The starting design is a 65-residue minibinder that sets its first helix and a β-strand against a bacterial response regulatory domain-containing protein.

Target sequence: MTDDKGTTTLVRDSARFDYTVLVVDDDDVALEGVLRSFRRYSVPCRSEVAADGREALEILRGRHPGKHVDTPVIVLLDLNMPNMDGFQFLEELRADAELKRTVVFILSTSSRDQDRSRAYDEHVAGYMVKSAVGPQFAQLAQFITKYATTQNLP

Starting binder: MLPPIDVSPERKENVRRTVEMLKEIFGPYKIVVEYVSEDLVIIELEYMSNGKPVELRIIIFRWRR

The two are predicted to dock like this:
Amino acid sequence: MTDDKGTTTLVRDSARFDYTVLVVDDDDVALEGVLRSFRRYSVPCRSEVAADGREALEILRGRHPGKHVDTPVIVLLDLNMPNMDGFQFLEELRADAELKRTVVFILSTSSRDQDRSRAYDEHVAGYMVKSAVGPQFAQLAQFITKYATTQNLP
Amino acid sequence: MLPPIDVSPERKENVRRTVEMLKEIFGPYKIVVEYVSEDLVIIELEYMSNGKPVELRIIIFRWRR
């Protein structure tokens, strides 16, 4: 069977659900706020949530009984969580041969230089303070939409 | 300005697009691009949020492993 090349590939609206955002935060208010912002601004992604780093890893590894994400994935990661905090999650993520290239943005209440420096040592793509991404996370939603179309996600 | 490191056209274009996007979204009054290596570019910006200056740093990687 020989494949024929057809017409030039169209990319516009067909990329509407080409990526997933996994929001990792133990604060239900923050989770709901991010998801509402994504709906309000029509962010073209599938969304999934995790309450801590352990749940997030189970989801990313395909071991979670009720939650699944399809690649490519962008992770929005809070740092302060029970069971497995954001730094522990980052260390495990970067050590995993299958997950080490996962794009992570920190979304945290912390503006401490030490936390920012430590996160960047684990190759996060950005560090965002929750209070600084606009009212109701508007700038976060705009950023994620544009980042996904500007960068070629792994 | 221009880094001493030889940077591919694709990487320069990726950085340019990221800078344009950051300008549109955040309206920064200061933006600095640093080519650290072939695999690491740092973009730092300062912008106003709720009347307060905020710093945002975006890192662009190219994984080589």

On the binder's helix, M21, L22, I25 and F26 gather around target F143, while E24 forms a salt bridge with target K146. On its third strand, R57 and I59 rest against target Y120, and I59 pairs its backbone with target A125. Binder Y47, S49 and V54 meet target A132. All structures and binding changes here are computed predictions, with nothing measured at the bench. Each variant is compared with the parent, the best design so far.

L56→W reduces predicted binding. Binder L56, on the third strand, only grazes target Y127 and M128, and with tryptophan the binder cannot be placed reliably. The large indole may not fit there.

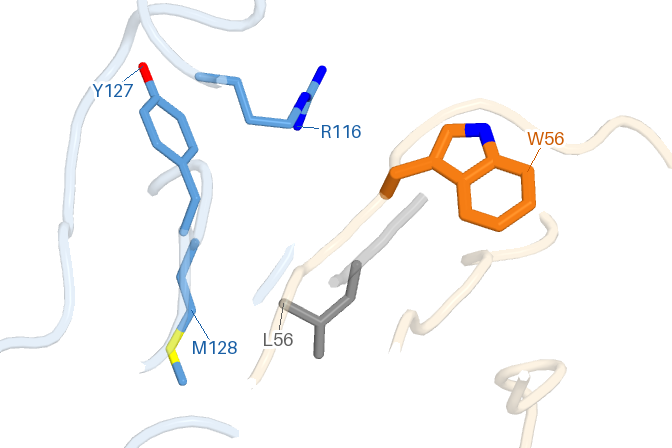
L56→W overlaid on the parent's pose, with the old side chain gray, the new one orange, and target R116, Y127 and M128 blue. In every panel, a dashed line is a polar contact in that particular model; the text goes by what most predictions agree on, which may be fewer bonds.

D6→L + R57→P ranks worse. Binder D6 is a loop residue without lasting target contact, whereas R57 lies against target Y120 and makes a backbone hydrogen bond to it. The binding mode becomes uncertain. Proline in a strand is the likelier cause, though this pair alone cannot show that.

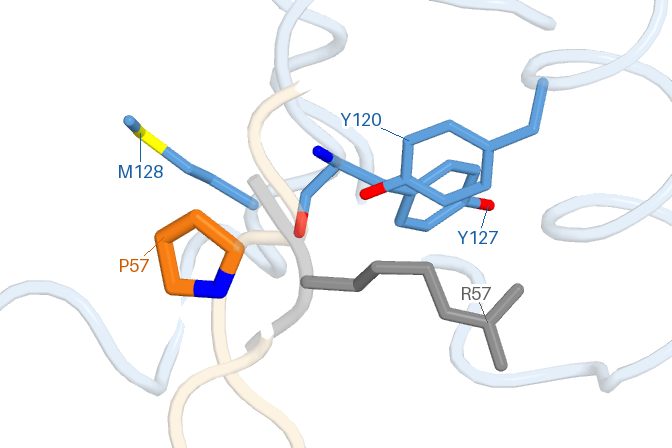
R57→P overlaid on the parent's pose, beside target Y120, Y127 and M128.

With I25→Y, predicted binding is sharply reduced. The parent's isoleucine fits against target Q139, Q142 and F143, while the variant has no dependable placement. An aromatic ring is probably too large where these helices meet.

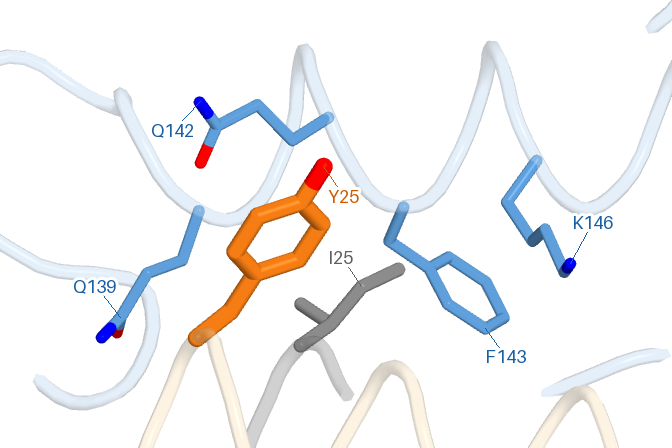
I25→Y with target Q139, Q142, F143 and K146.

R57→P alone has a negative predicted effect. The contact with target Y120 gives way to an uncertain complex, even with binder D6 intact. Proline lacks an amide hydrogen and restricts the backbone, which plausibly distorts the third strand.

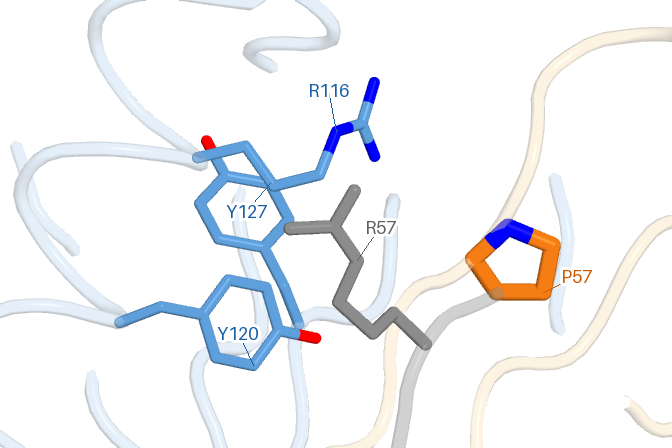
R57→P overlaid on the parent's pose, near target R116, Y120 and Y127.

I25→T improves predicted binding and gives the new parent. Threonine keeps the backbone hydrogen bond to target Q139 and the contacts with Q139, Q142 and F143, so the contacts do not explain the gain. A smaller, partly polar side chain may sit more comfortably beside the glutamines.

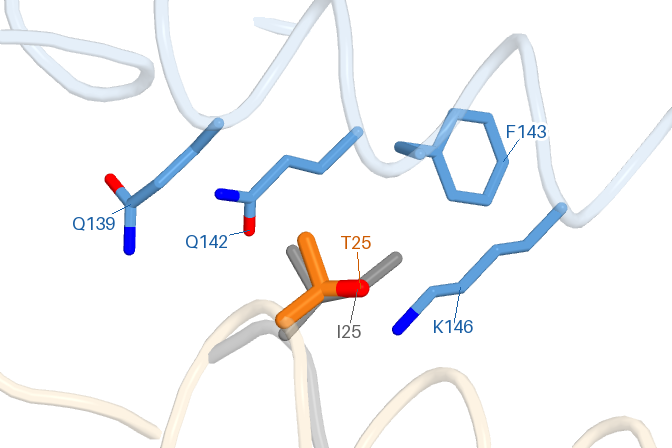
I25→T with target Q139, Q142, F143 and K146.

L22→V + I59→R ranks far worse. In the parent, L22 touches target F143, and I59 lies against target Y120 and A125. The variant cannot be docked with confidence. Valine may fall short of the ring, or arginine may bring charge into a nonpolar contact, but the effects are not separated.

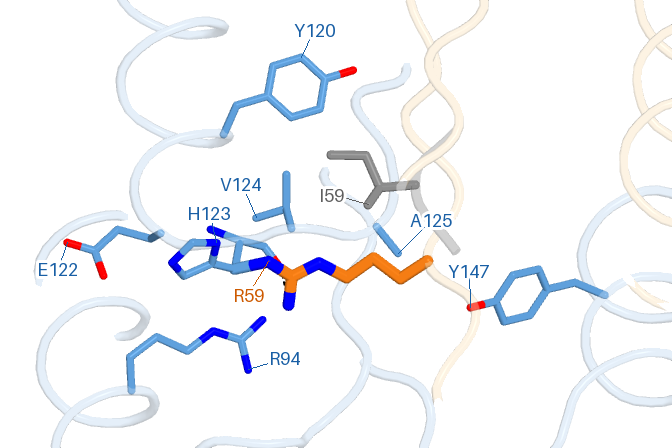
I59→R among target residues including Y120, H123, V124 and A125.

The predicted effect of R57→V is strongly negative. Valine suits strands and retains the backbone amide, yet the arrangement against target Y120 is no longer reliably predicted. Taken with the proline result, this suggests that arginine's long side chain matters, perhaps by lying along the tyrosine ring.

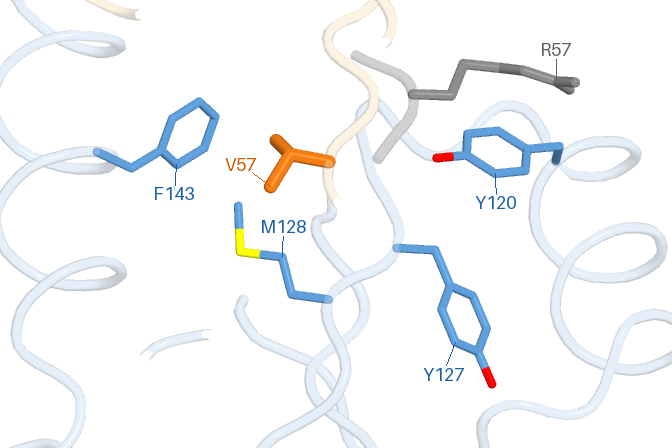
R57→V overlaid on the parent's pose, with target Y120, Y127, M128 and F143.

F26→L greatly reduces predicted binding. Binder F26 presses against target Q139 and F143, and leucine leaves the interface ill-defined. Hydrophobicity alone seems insufficient at this helix position, where a flat ring may be needed.

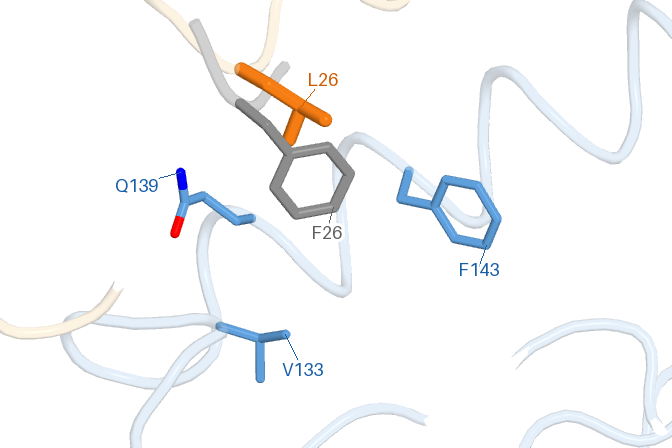
F26→L overlaid on the parent's pose, with target V133, Q139 and F143.

E24→Q + I59→W ranks far below the parent. Glutamine removes the charge that pairs with target K146, while tryptophan adds bulk where the binder's strand meets target Y120 and A125. No trustworthy complex emerges, and either substitution could be responsible.

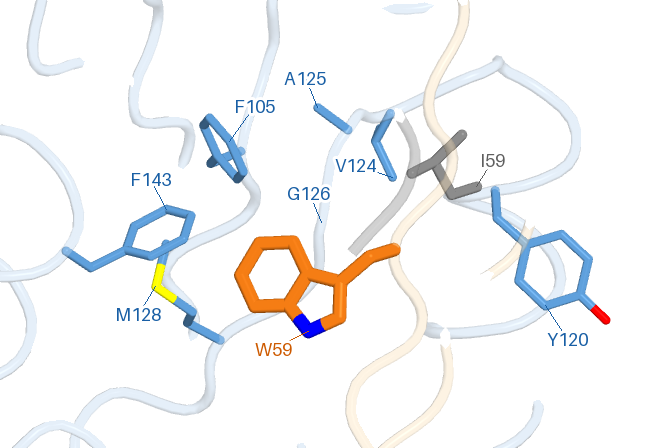
I59→W among target residues including F105, Y120, A125 and M128.

I5→D + F61→Y ranks better, and both substitutions are carried forward. Binder position 5, in a loop, has no persistent target contact before or after. On the third strand, F61 only brushes target H123, whereas tyrosine rests against it and hydrogen-bonds to its backbone. That is a plausible source of the gain, although the aspartate may contribute.

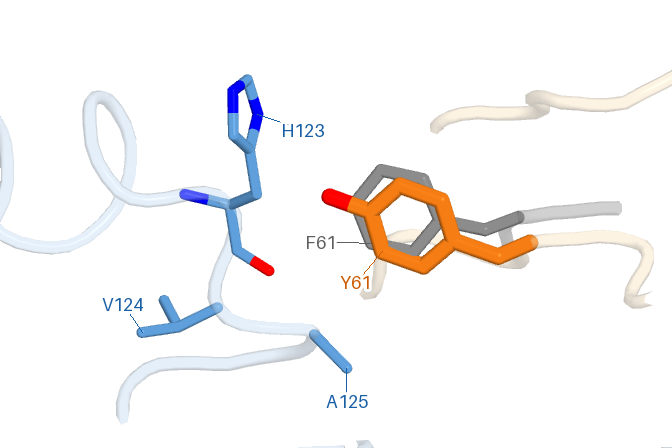
F61→Y with target H123, V124 and A125.

For F26→Y + W63→M, predicted binding is much reduced. The parent holds F26 against target Q139 and F143, and loop residue W63 against target R101 and P154. The variant's placement is unreliable. The added hydroxyl may be hard to bury, or methionine may poorly replace the broad indole face.

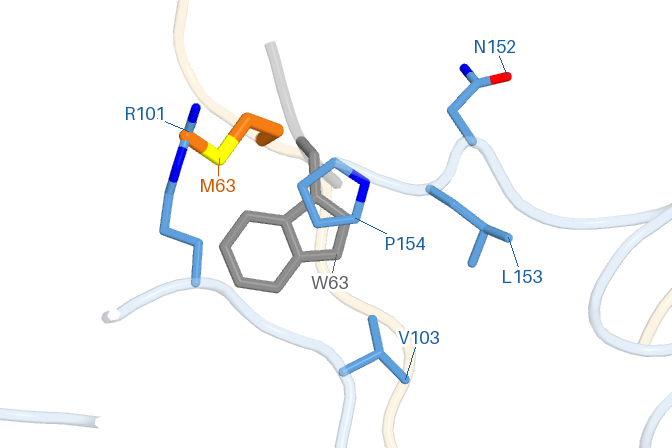
W63→M overlaid on the parent's pose, near target R101, V103, L153 and P154.

L56→F leaves predicted binding essentially unchanged, so the parent keeps leucine. Where L56 skims target Y127 and M128, phenylalanine settles against both, as well as target G126 and F143. Binder I58 also gains contact with target Y147. The site apparently accepts a ring smaller than tryptophan's, but the extra contact brings no clear benefit.

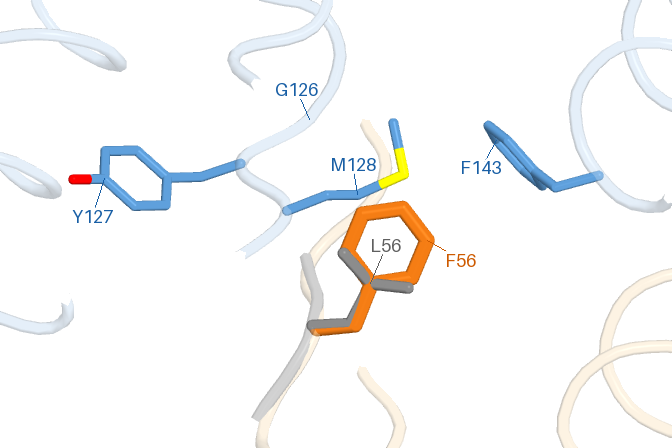
L56→F with target G126, Y127, M128 and F143.

L22→F ranks far worse. Leucine on the binder's helix meets target F143, and with phenylalanine the binding mode is unresolved. Since the earlier variant containing valine here also fared badly, a close size requirement is plausible, though only phenylalanine is tested alone.

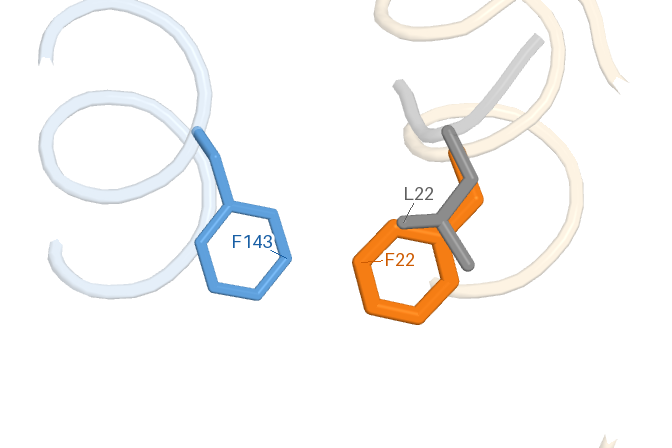
L22→F beside target F143.

Y47→R + V54→I has a large negative predicted effect. Binder Y47, on the second strand, hydrogen-bonds to the backbone of target A132, and binder V54 sits against the same alanine. Neither replacement can be positioned with confidence. Arginine may miss the hydrogen-bond geometry, or isoleucine may crowd the site.

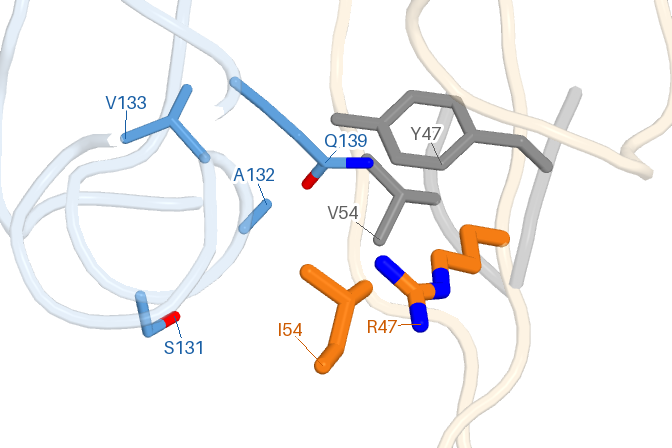
Y47→R + V54→I with target S131, A132, V133 and Q139.

Predicted binding is steeply reduced by N14→H. In the current parent, this helix asparagine hydrogen-bonds to the backbone of target T150, while the variant lacks a well-defined interface. Histidine can also form hydrogen bonds, but its ring probably cannot match the small amide's geometry.

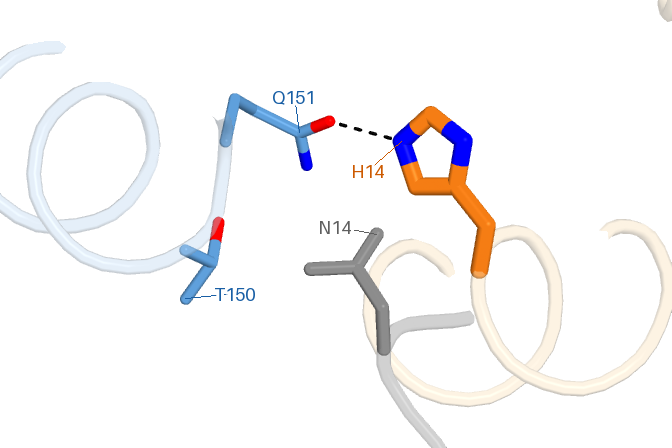
N14→H with target T150 and Q151.

E44→N + N50→R improves predicted binding, and both substitutions are kept. Binder position 44, on the second strand, has no consistent target contact in either form. Loop residue N50 hydrogen-bonds to the backbone of target S131, which arginine merely grazes. The contacts therefore do not explain the gain, though the shift toward positive charge might play a part.

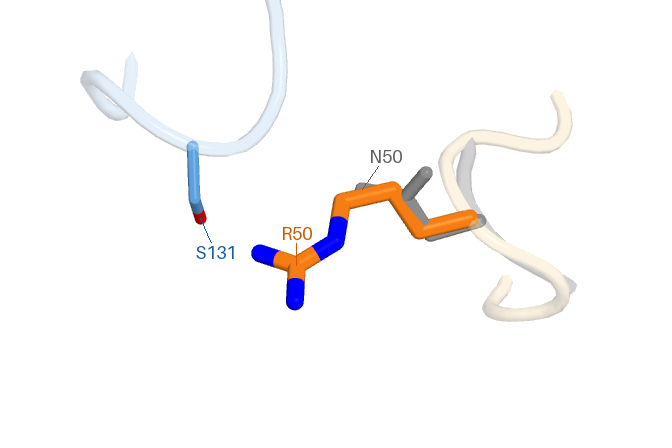
N50→R beside target S131.

This last variant is the best overall. It carries I5→D + I25→T + E44→N + N50→R + F61→Y and ranks far better than the start in predicted binding.

Final binder: MLPPDDVSPERKENVRRTVEMLKETFGPYKIVVEYVSEDLVIINLEYMSRGKPVELRIIIYRWRR

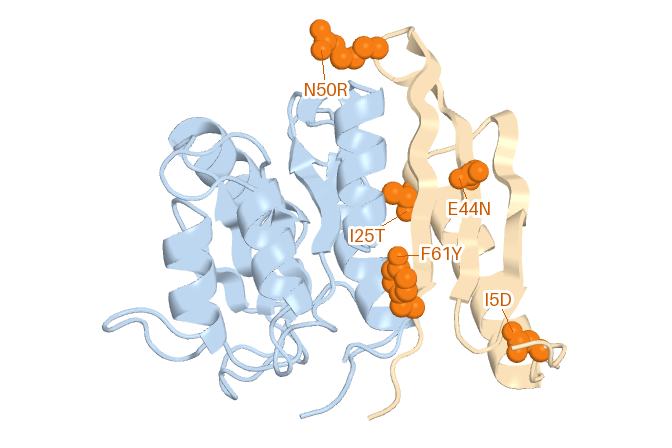
The final complex, with the target pale blue, the binder pale orange, and side chains that differ from the start as orange spheres.

The predictions favor a binder whose helix fits closely around target F143, with leucine at 22, phenylalanine at 26 and the small, polar threonine at 25, alongside M21. Polar contacts border this patch: binder N14 reaches target T150 and Q151, binder T18 meets target Q151, and binder E24 pairs with target K146. Of these polar residues, only N14 is tested alone.

Along the third strand, the favored design keeps arginine at 57 against target Y120, isoleucine at 59 paired with target A125, and tyrosine at 61 against target H123, although the tyrosine's hydrogen bond is absent from the final model. It also retains Y47 and V54 at target A132, and W63 against target R101 and P154. Apart from R57, the evidence for these choices comes from paired substitutions.

The predictions disfavor proline or valine at binder position 57, aromatic rings at 22 or 25, leucine at 26, tryptophan at 56 and histidine at 14. Matching side-chain size and shape appears to count for more on this target than adding contact.